User: The target is the tellurite resistance protein TerB from Sphingobacteriaceae.

Target sequence: MIRKDFIEAEIQKLAQVLAKILGLKNDGNVDEGIDTAFEALSESFGLSREDLEQTSVEDFQSHLASKAYSPEKLNLMAQLMFETVYPFQEVAETFLILHKTAAVINLLETEHRQQSFENLARQEQINSFLNNRQYE

Starting nanobody, numbered sequentially: QVQLVESGGGLVQAGGSLRLSCAASGSISSANRSGWYRQAPGKQRELVATIFKGGGTLYADSVKGRFTISRDNAKNTVYLQMNSLKPEDTAVYYCRHTYFERGVFIDYWGQGTQVTVSS

Co-folded model of the target and the binder:
Amino acid sequence: MIRKDFIEAEIQKLAQVLAKILGLKNDGNVDEGIDTAFEALSESFGLSREDLEQTSVEDFQSHLASKAYSPEKLNLMAQLMFETVYPFQEVAETFLILHKTAAVINLLETEHRQQSFENLARQEQINSFLNNRQYE
Amino acid sequence: QVQLVESGGGLVQAGGSLRLSCAASGSISSANRSGWYRQAPGKQRELVATIFKGGGTLYADSVKGRFTISRDNAKNTVYLQMNSLKPEDTAVYYCRHTYFERGVFIDYWGQGTQVTVSS
């Protein structure tokens, strides 16, 4: 059995990183916020920037299915992934990461019964961007 | 292509109740989310209630305890029971179903039904 306090400490660390990212972006340091989000995904989930920007959504979904991430970690993954591309740009990497972010939200809603207004709002932003645009 | 048809709107006095229904046409076996949104004149459309495929629900703070969302999967219909209605509930109410297919969420919207709550 995994110790509860170790899992809670890991979740708290990731939540603090996310708060730092949002503060950096609010202060106008957008690129630093984006880099911090990628670093956190690499360090805490083993998801490199190159993997996120280049592998297929299908391969990413298979990866998620092969892992036993807790719903709390998955929720932080979705938040961090969103922050790697926000504000959104019309480039292939942004579309690909947003499709992967949608897949994490879908997994939370369908397999883990994790619902939140924050993820609904992220889904609205993602859908608005994806449905009205296509990478050339 | 899925079409959504709302019904059950109308005029009601404050304190009254209405039940909205949203039936989906076509074969929709499962939606990830089914929900109700509303828009009053001059305001942005806002979420009222959502029910998820697994049965979980979310409600806007303004309607908690007064509104109940439910779903009948066999009839492809979602309901909004609206109790203790207030004039500020006056709006056009829209049904929304959201599906997840091949890595994307796909939304379908109804045309809306008017709810008017008189004081």

Advisor: All structures and binding effects here are computational predictions, not experimental measurements.

User: In round one, how's predicted binding affected by the nanobody substitutions Phe52 to Gln and Phe105 to Leu?

Advisor: Very negatively. Phe52 in CDR2 rests against the target's Glu109 and Gln115, and Phe105 in CDR3 against its Ala102, Asn106 and Gln123. The variant has no reliable pose. Lost aromatic packing may be why, but the two effects can't be separated.

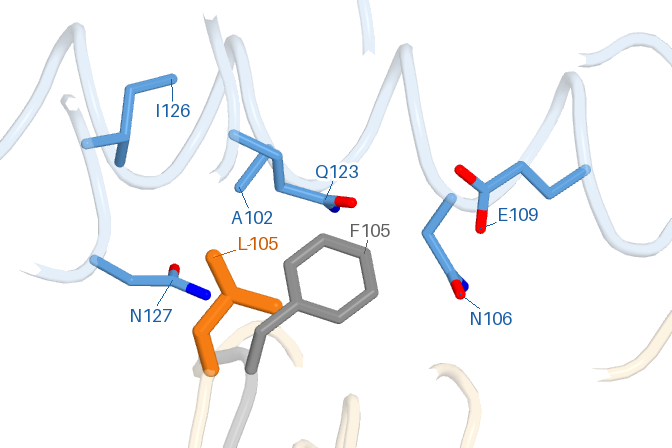
Phe105 to Leu near the target's Ala102, Asn106 and Gln123, with the old side chain gray, the new one orange and target residues blue. Each close-up shows one of several predicted models, with close polar atoms joined by dashes; the discussion ignores those that don't recur across predictions.

User: Suppose someone swapped Phe52 to His and Phe100 to Thr. Would that be an upgrade?

Advisor: No, a large predicted downgrade. Phe100 in CDR3 covers the target's Ala102, Ala103 and Asn106. Both replacements are more polar, which may suit these packing roles poorly, and no convincing complex emerges.

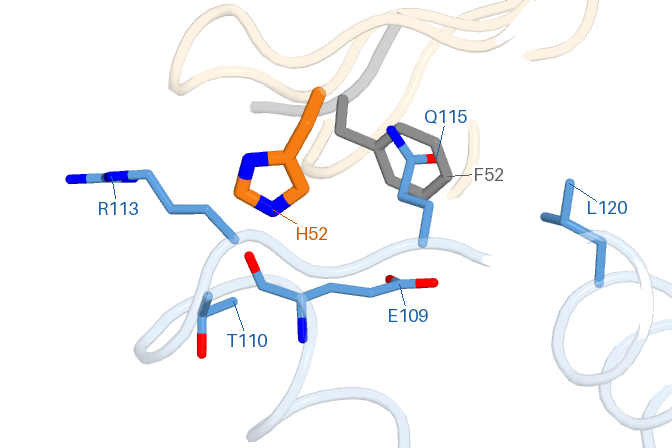
Phe52 to His near the target's Glu109, Gln115 and Leu120.

User: Is Asn32 to Tyr with Gly54 to Asp an upgrade?

Advisor: No, a steep predicted downgrade. Asn32 in CDR1 hydrogen-bonds to the target's Asn106, while Gly54 in CDR2 grazes its Arg113. The variant's placement is uncertain, so contacts can't show which substitution hurts.

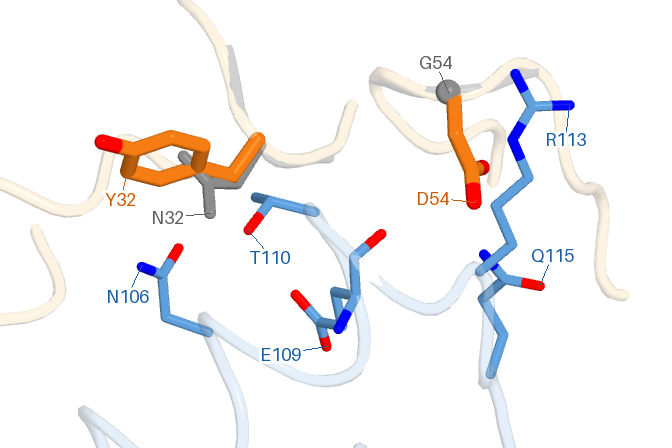
Asn32 to Tyr and Gly54 to Asp, overlaid on the reference pose, near the target's Asn106 and Arg113.

User: How is the thermodynamic favourability of binding affected by Gly103 to Tyr and Asp107 to Ser, both in CDR3?

Advisor: It is predicted to go up, and this becomes the reference. Tyr103 keeps glycine's backbone hydrogen bond to the target's His99 and adds packing against Val57, Glu58 and His99. Ser107 loses aspartate's faint contact with the target's Asn127, and the binder's Asn32 gains a hydrogen bond to Glu109. The ring's extra surface plausibly helps, though neither substitution is tested alone.

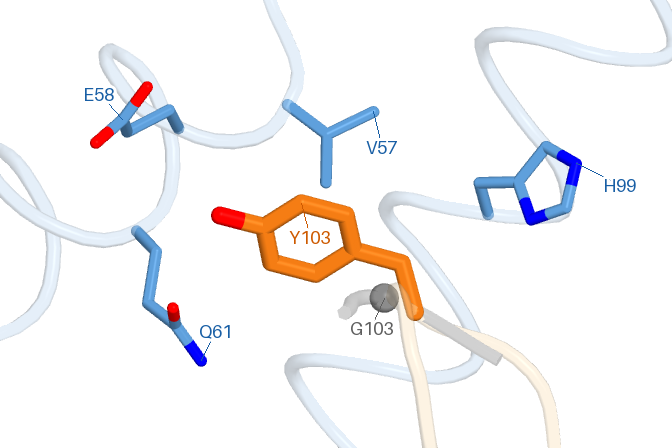
Gly103 to Tyr near the target's Val57, Glu58, Gln61 and His99.

User: How's binding affected by Tyr59 to Leu?

Advisor: It isn't, really, in the predictions, so the reference stays. Either side chain at this CDR2 position only brushes the target's Phe117, so little seems to be at stake.

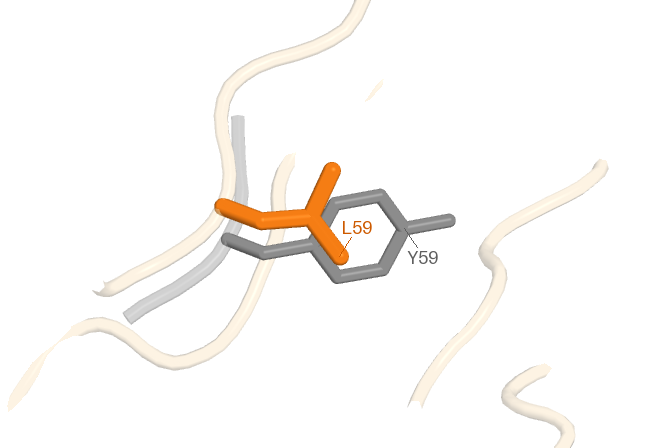
Tyr59 to Leu, with no target residue close enough to draw.

User: Would swapping Leu58 to Phe and Phe105 to Val be an upgrade?

Advisor: No, a major predicted downgrade. Leu58 in CDR2 lies against the target's Phe117. Phe105 now contacts the target's Ala102, Ile105, Asn106 and Gln123, and its backbone hydrogen-bonds to Asn127. No dependable pose remains; crowding at 58 or a gap at 105 could be responsible.

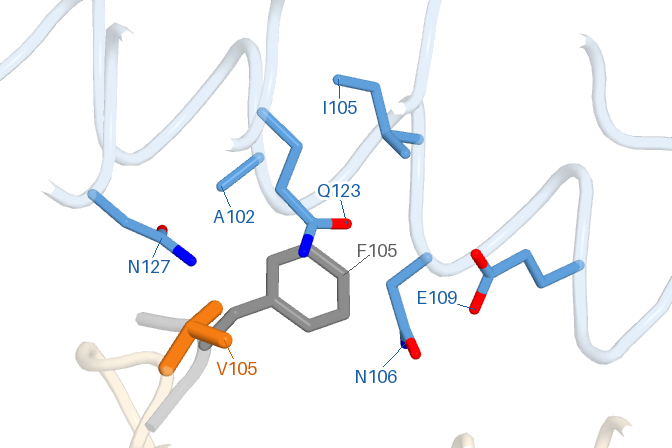
Phe105 to Val, overlaid on the reference pose, near the target's Ala102, Ile105, Asn106 and Gln123.

User: Is Gly54 to Tyr an upgrade?

Advisor: No, more of a predicted sidegrade, and it isn't kept. Glycine's backbone hydrogen bond to the target's Arg113 gives way to packing on Thr110 and Arg113, perhaps an even trade.

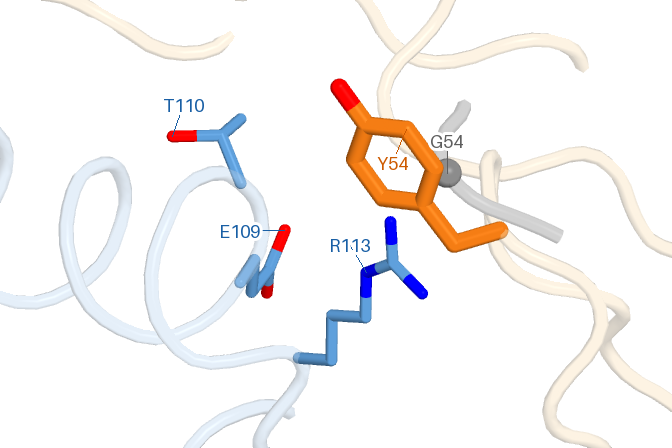
Gly54 to Tyr near the target's Thr110 and Arg113.

User: What happens to the favourability of binding with Asn32 to His and Leu58 to Pro?

Advisor: It is expected to fall sharply. The substitutions remove the side chains that hydrogen-bond to the target's Asn106 and Glu109 and pack against its Phe117. With no trustworthy pose, the new contacts are unknown.

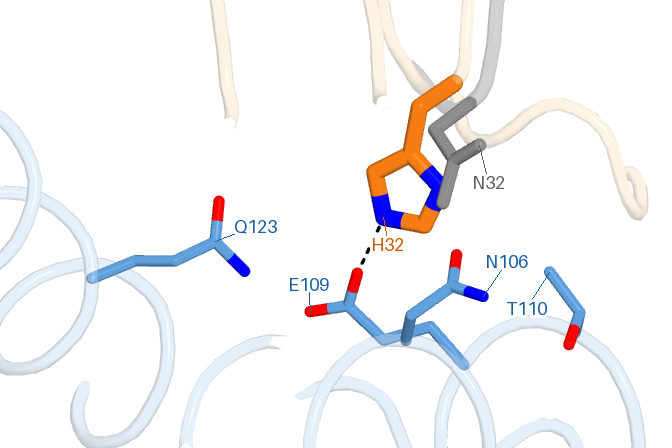
Asn32 to His near the target's Asn106 and Glu109.

User: How's binding affected by Leu58 to Pro alone?

Advisor: Negatively, the predictions say. Proline gives up leucine's contact with the target's Phe117 and only skims Gln115, probably lacking the reach for that hydrophobic partner. The drop is smaller than in the previous round, suggesting His32 adds harm there.

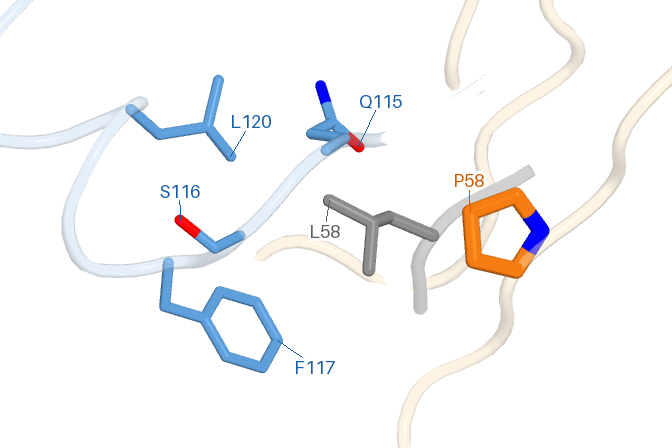
Leu58 to Pro near the target's Gln115 and Phe117.

User: Suppose someone swapped Arg33 to Glu and Tyr103 to Ile. Is that an upgrade?

Advisor: No, a predicted downgrade. Arg33 in CDR1 forms a salt bridge with the target's Glu109. Glu33 keeps the packing on Glu109 and Leu120 and the hydrogen bond to Gln123, but puts two negative charges together. Ile103 retains the target's Val57 and His99 but loses Glu58.

Elsewhere, the binder's Arg102 gains a salt bridge to Glu58 and a backbone hydrogen bond to Gln61, its Val104 meets His99, and its Phe105 loses the bond to Asn127. Repulsion is a likely contributor, though it isn't isolated.

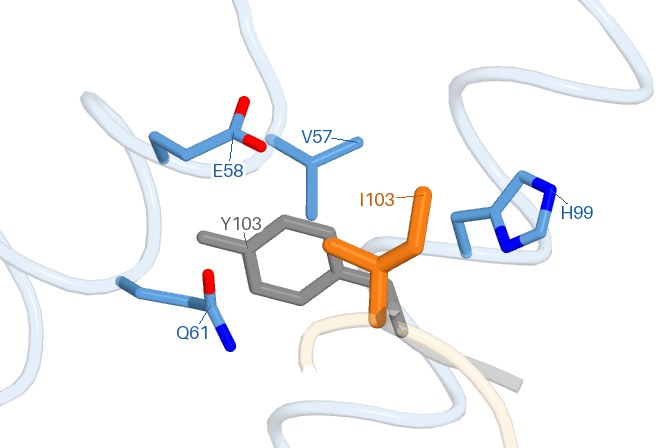
Tyr103 to Ile near the target's Val57, Glu58 and His99.

User: Is Gly55 to Glu with Phe100 to Asn an upgrade?

Advisor: No, a large predicted downgrade, with no credible pose. Gly55 in CDR2 hardly reaches the target's Arg113, whereas Phe100 covers its Ala102, Ala103 and Asn106. Both pairs that make position 100 small and polar fare badly, hinting that the alanines favor a hydrophobic cover.

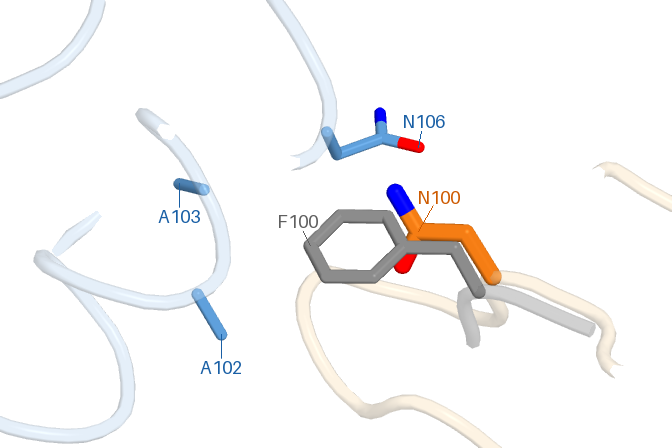
Phe100 to Asn near the target's Ala102, Ala103 and Asn106.

User: How does the favourability of binding respond to Phe105 to Val alone?

Advisor: It drops steeply in the predictions. This substitution is enough to leave the complex without a reliable pose. Valine is hydrophobic but probably too small to span the target's Ala102, Ile105, Asn106 and Gln123 as the ring does.

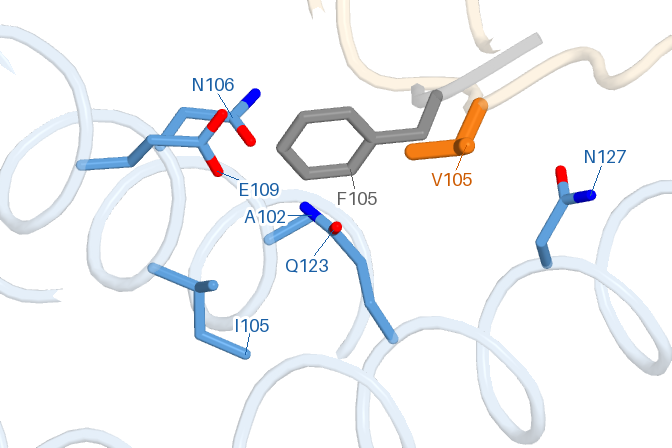
Phe105 to Val near the target's Ala102, Ile105, Asn106 and Gln123.

User: How's binding affected by Asn32 to Leu and Gly56 to Asn?

Advisor: Positively, as modelled, making this the new reference. Leu32 trades hydrogen bonds to the target's Asn106 and Glu109 for packing against Glu109. In CDR2, where Gly56 merely grazes the target's Arg113, Asn56 hydrogen-bonds to Arg113 and Gln115. An amide suits that polar loop, but either substitution could drive the gain.

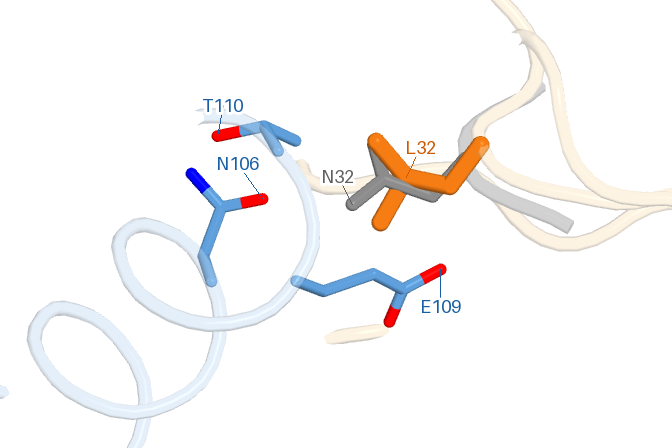
Asn32 to Leu near the target's Asn106, Glu109 and Thr110.

User: Would swapping Phe52 to Leu be an upgrade?

Advisor: Yes, a predicted upgrade, and the reference takes it on. Leucine keeps the target's Glu109 and Gln115, loses Leu120, and adds Arg113 and Gln114. The binder's Thr50 gains a hydrogen bond to Gln115. Its Asn56 now packs against Arg113 instead of hydrogen-bonding to it, and gains a backbone bond to Gln115. A smaller nonpolar side chain may let CDR2 fit this loop better.

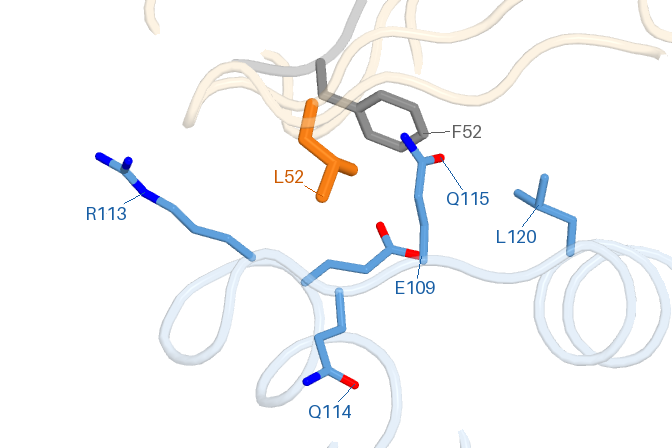
Phe52 to Leu near the target's Glu109, Arg113, Gln114 and Gln115.

User: Is Leu58 to Phe with Thr98 to Ser an upgrade?

Advisor: No, a severe predicted downgrade, and the pose becomes uncertain. Leu58 now nestles against the target's Gln115, Ser116 and Phe117, while Thr98 in CDR3 has no consistent target contact. The ring may be too bulky, though Ser98 could also disturb its own loop.

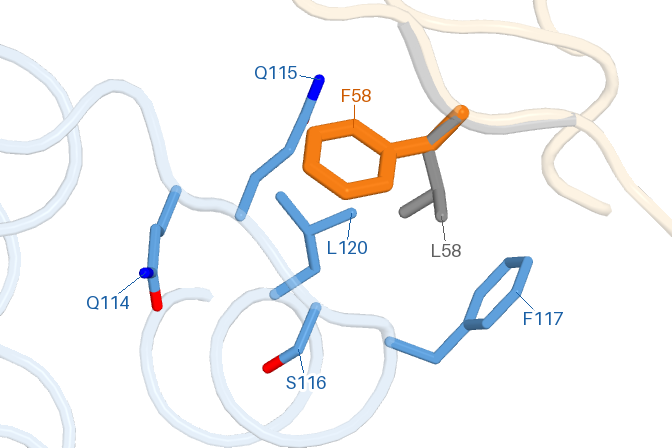
Leu58 to Phe, overlaid on the reference pose, near the target's Gln115, Ser116 and Phe117.

User: How is the favourability of binding affected by Leu52 to Arg and Tyr103 to Phe?

Advisor: It is computed to go far down, with no convincing pose. Arginine would replace leucine's packing with a positive charge near the target's Arg113, although Glu109 is also close. Phenylalanine lacks the hydroxyl that probably makes Tyr103's hydrogen bond to the target's Gln61. Either could matter.

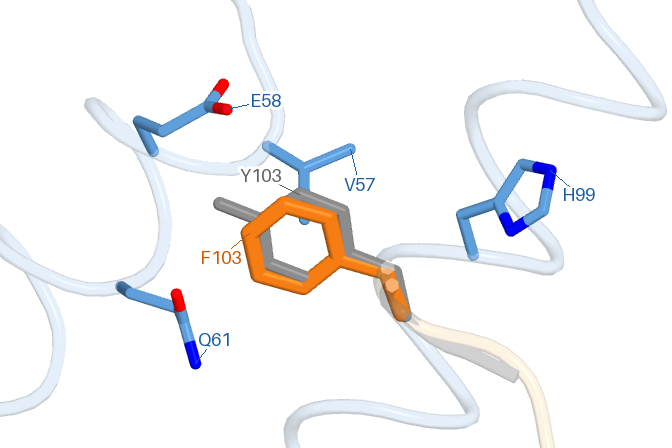
Tyr103 to Phe near the target's Val57, Glu58, Gln61 and His99.

User: Which design comes out best?

Advisor: The one carrying Asn32 to Leu, Phe52 to Leu, Gly56 to Asn, Gly103 to Tyr and Asp107 to Ser. It is predicted to bind far better than the start, with a confidently modelled interface.

Its sequence: QVQLVESGGGLVQAGGSLRLSCAASGSISSALRSGWYRQAPGKQRELVATILKGGNTLYADSVKGRFTISRDNAKNTVYLQMNSLKPEDTAVYYCRHTYFERYVFISYWGQGTQVTVSS

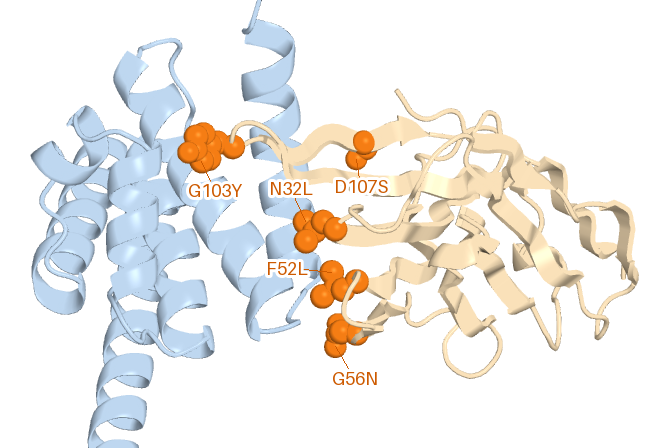
The whole final complex, with the target pale blue, the binder pale orange and side chains differing from the start as orange spheres.

User: What does this target want from a binder?

Advisor: Against its helices, the predictions favor aromatic side chains in CDR3: Phe100 over the target's Ala102 and Ala103, Phe105 by Ile105 and Gln123, and Tyr103 by Val57, Gln61 and His99. The binder's Arg33 and Arg96 complement the target's Glu109 and Glu124, though Arg96 is never varied, and Leu32 also packs against Glu109.

Along the target's loop from Arg113 to Ser116, they favor leucines at binder positions 52 and 58, with hydrogen bonds from Thr50 and the backbones of Gly54 and Asn56. The binder's Leu58 and framework Leu47 meet the target's Phe117.

The clearest things to avoid are valine at 105 and proline at 58. From paired substitutions only, the predictions also disfavor small polar residues at 100, polar or charged ones at 52, rings at 32 or 58, and a negative charge at 33.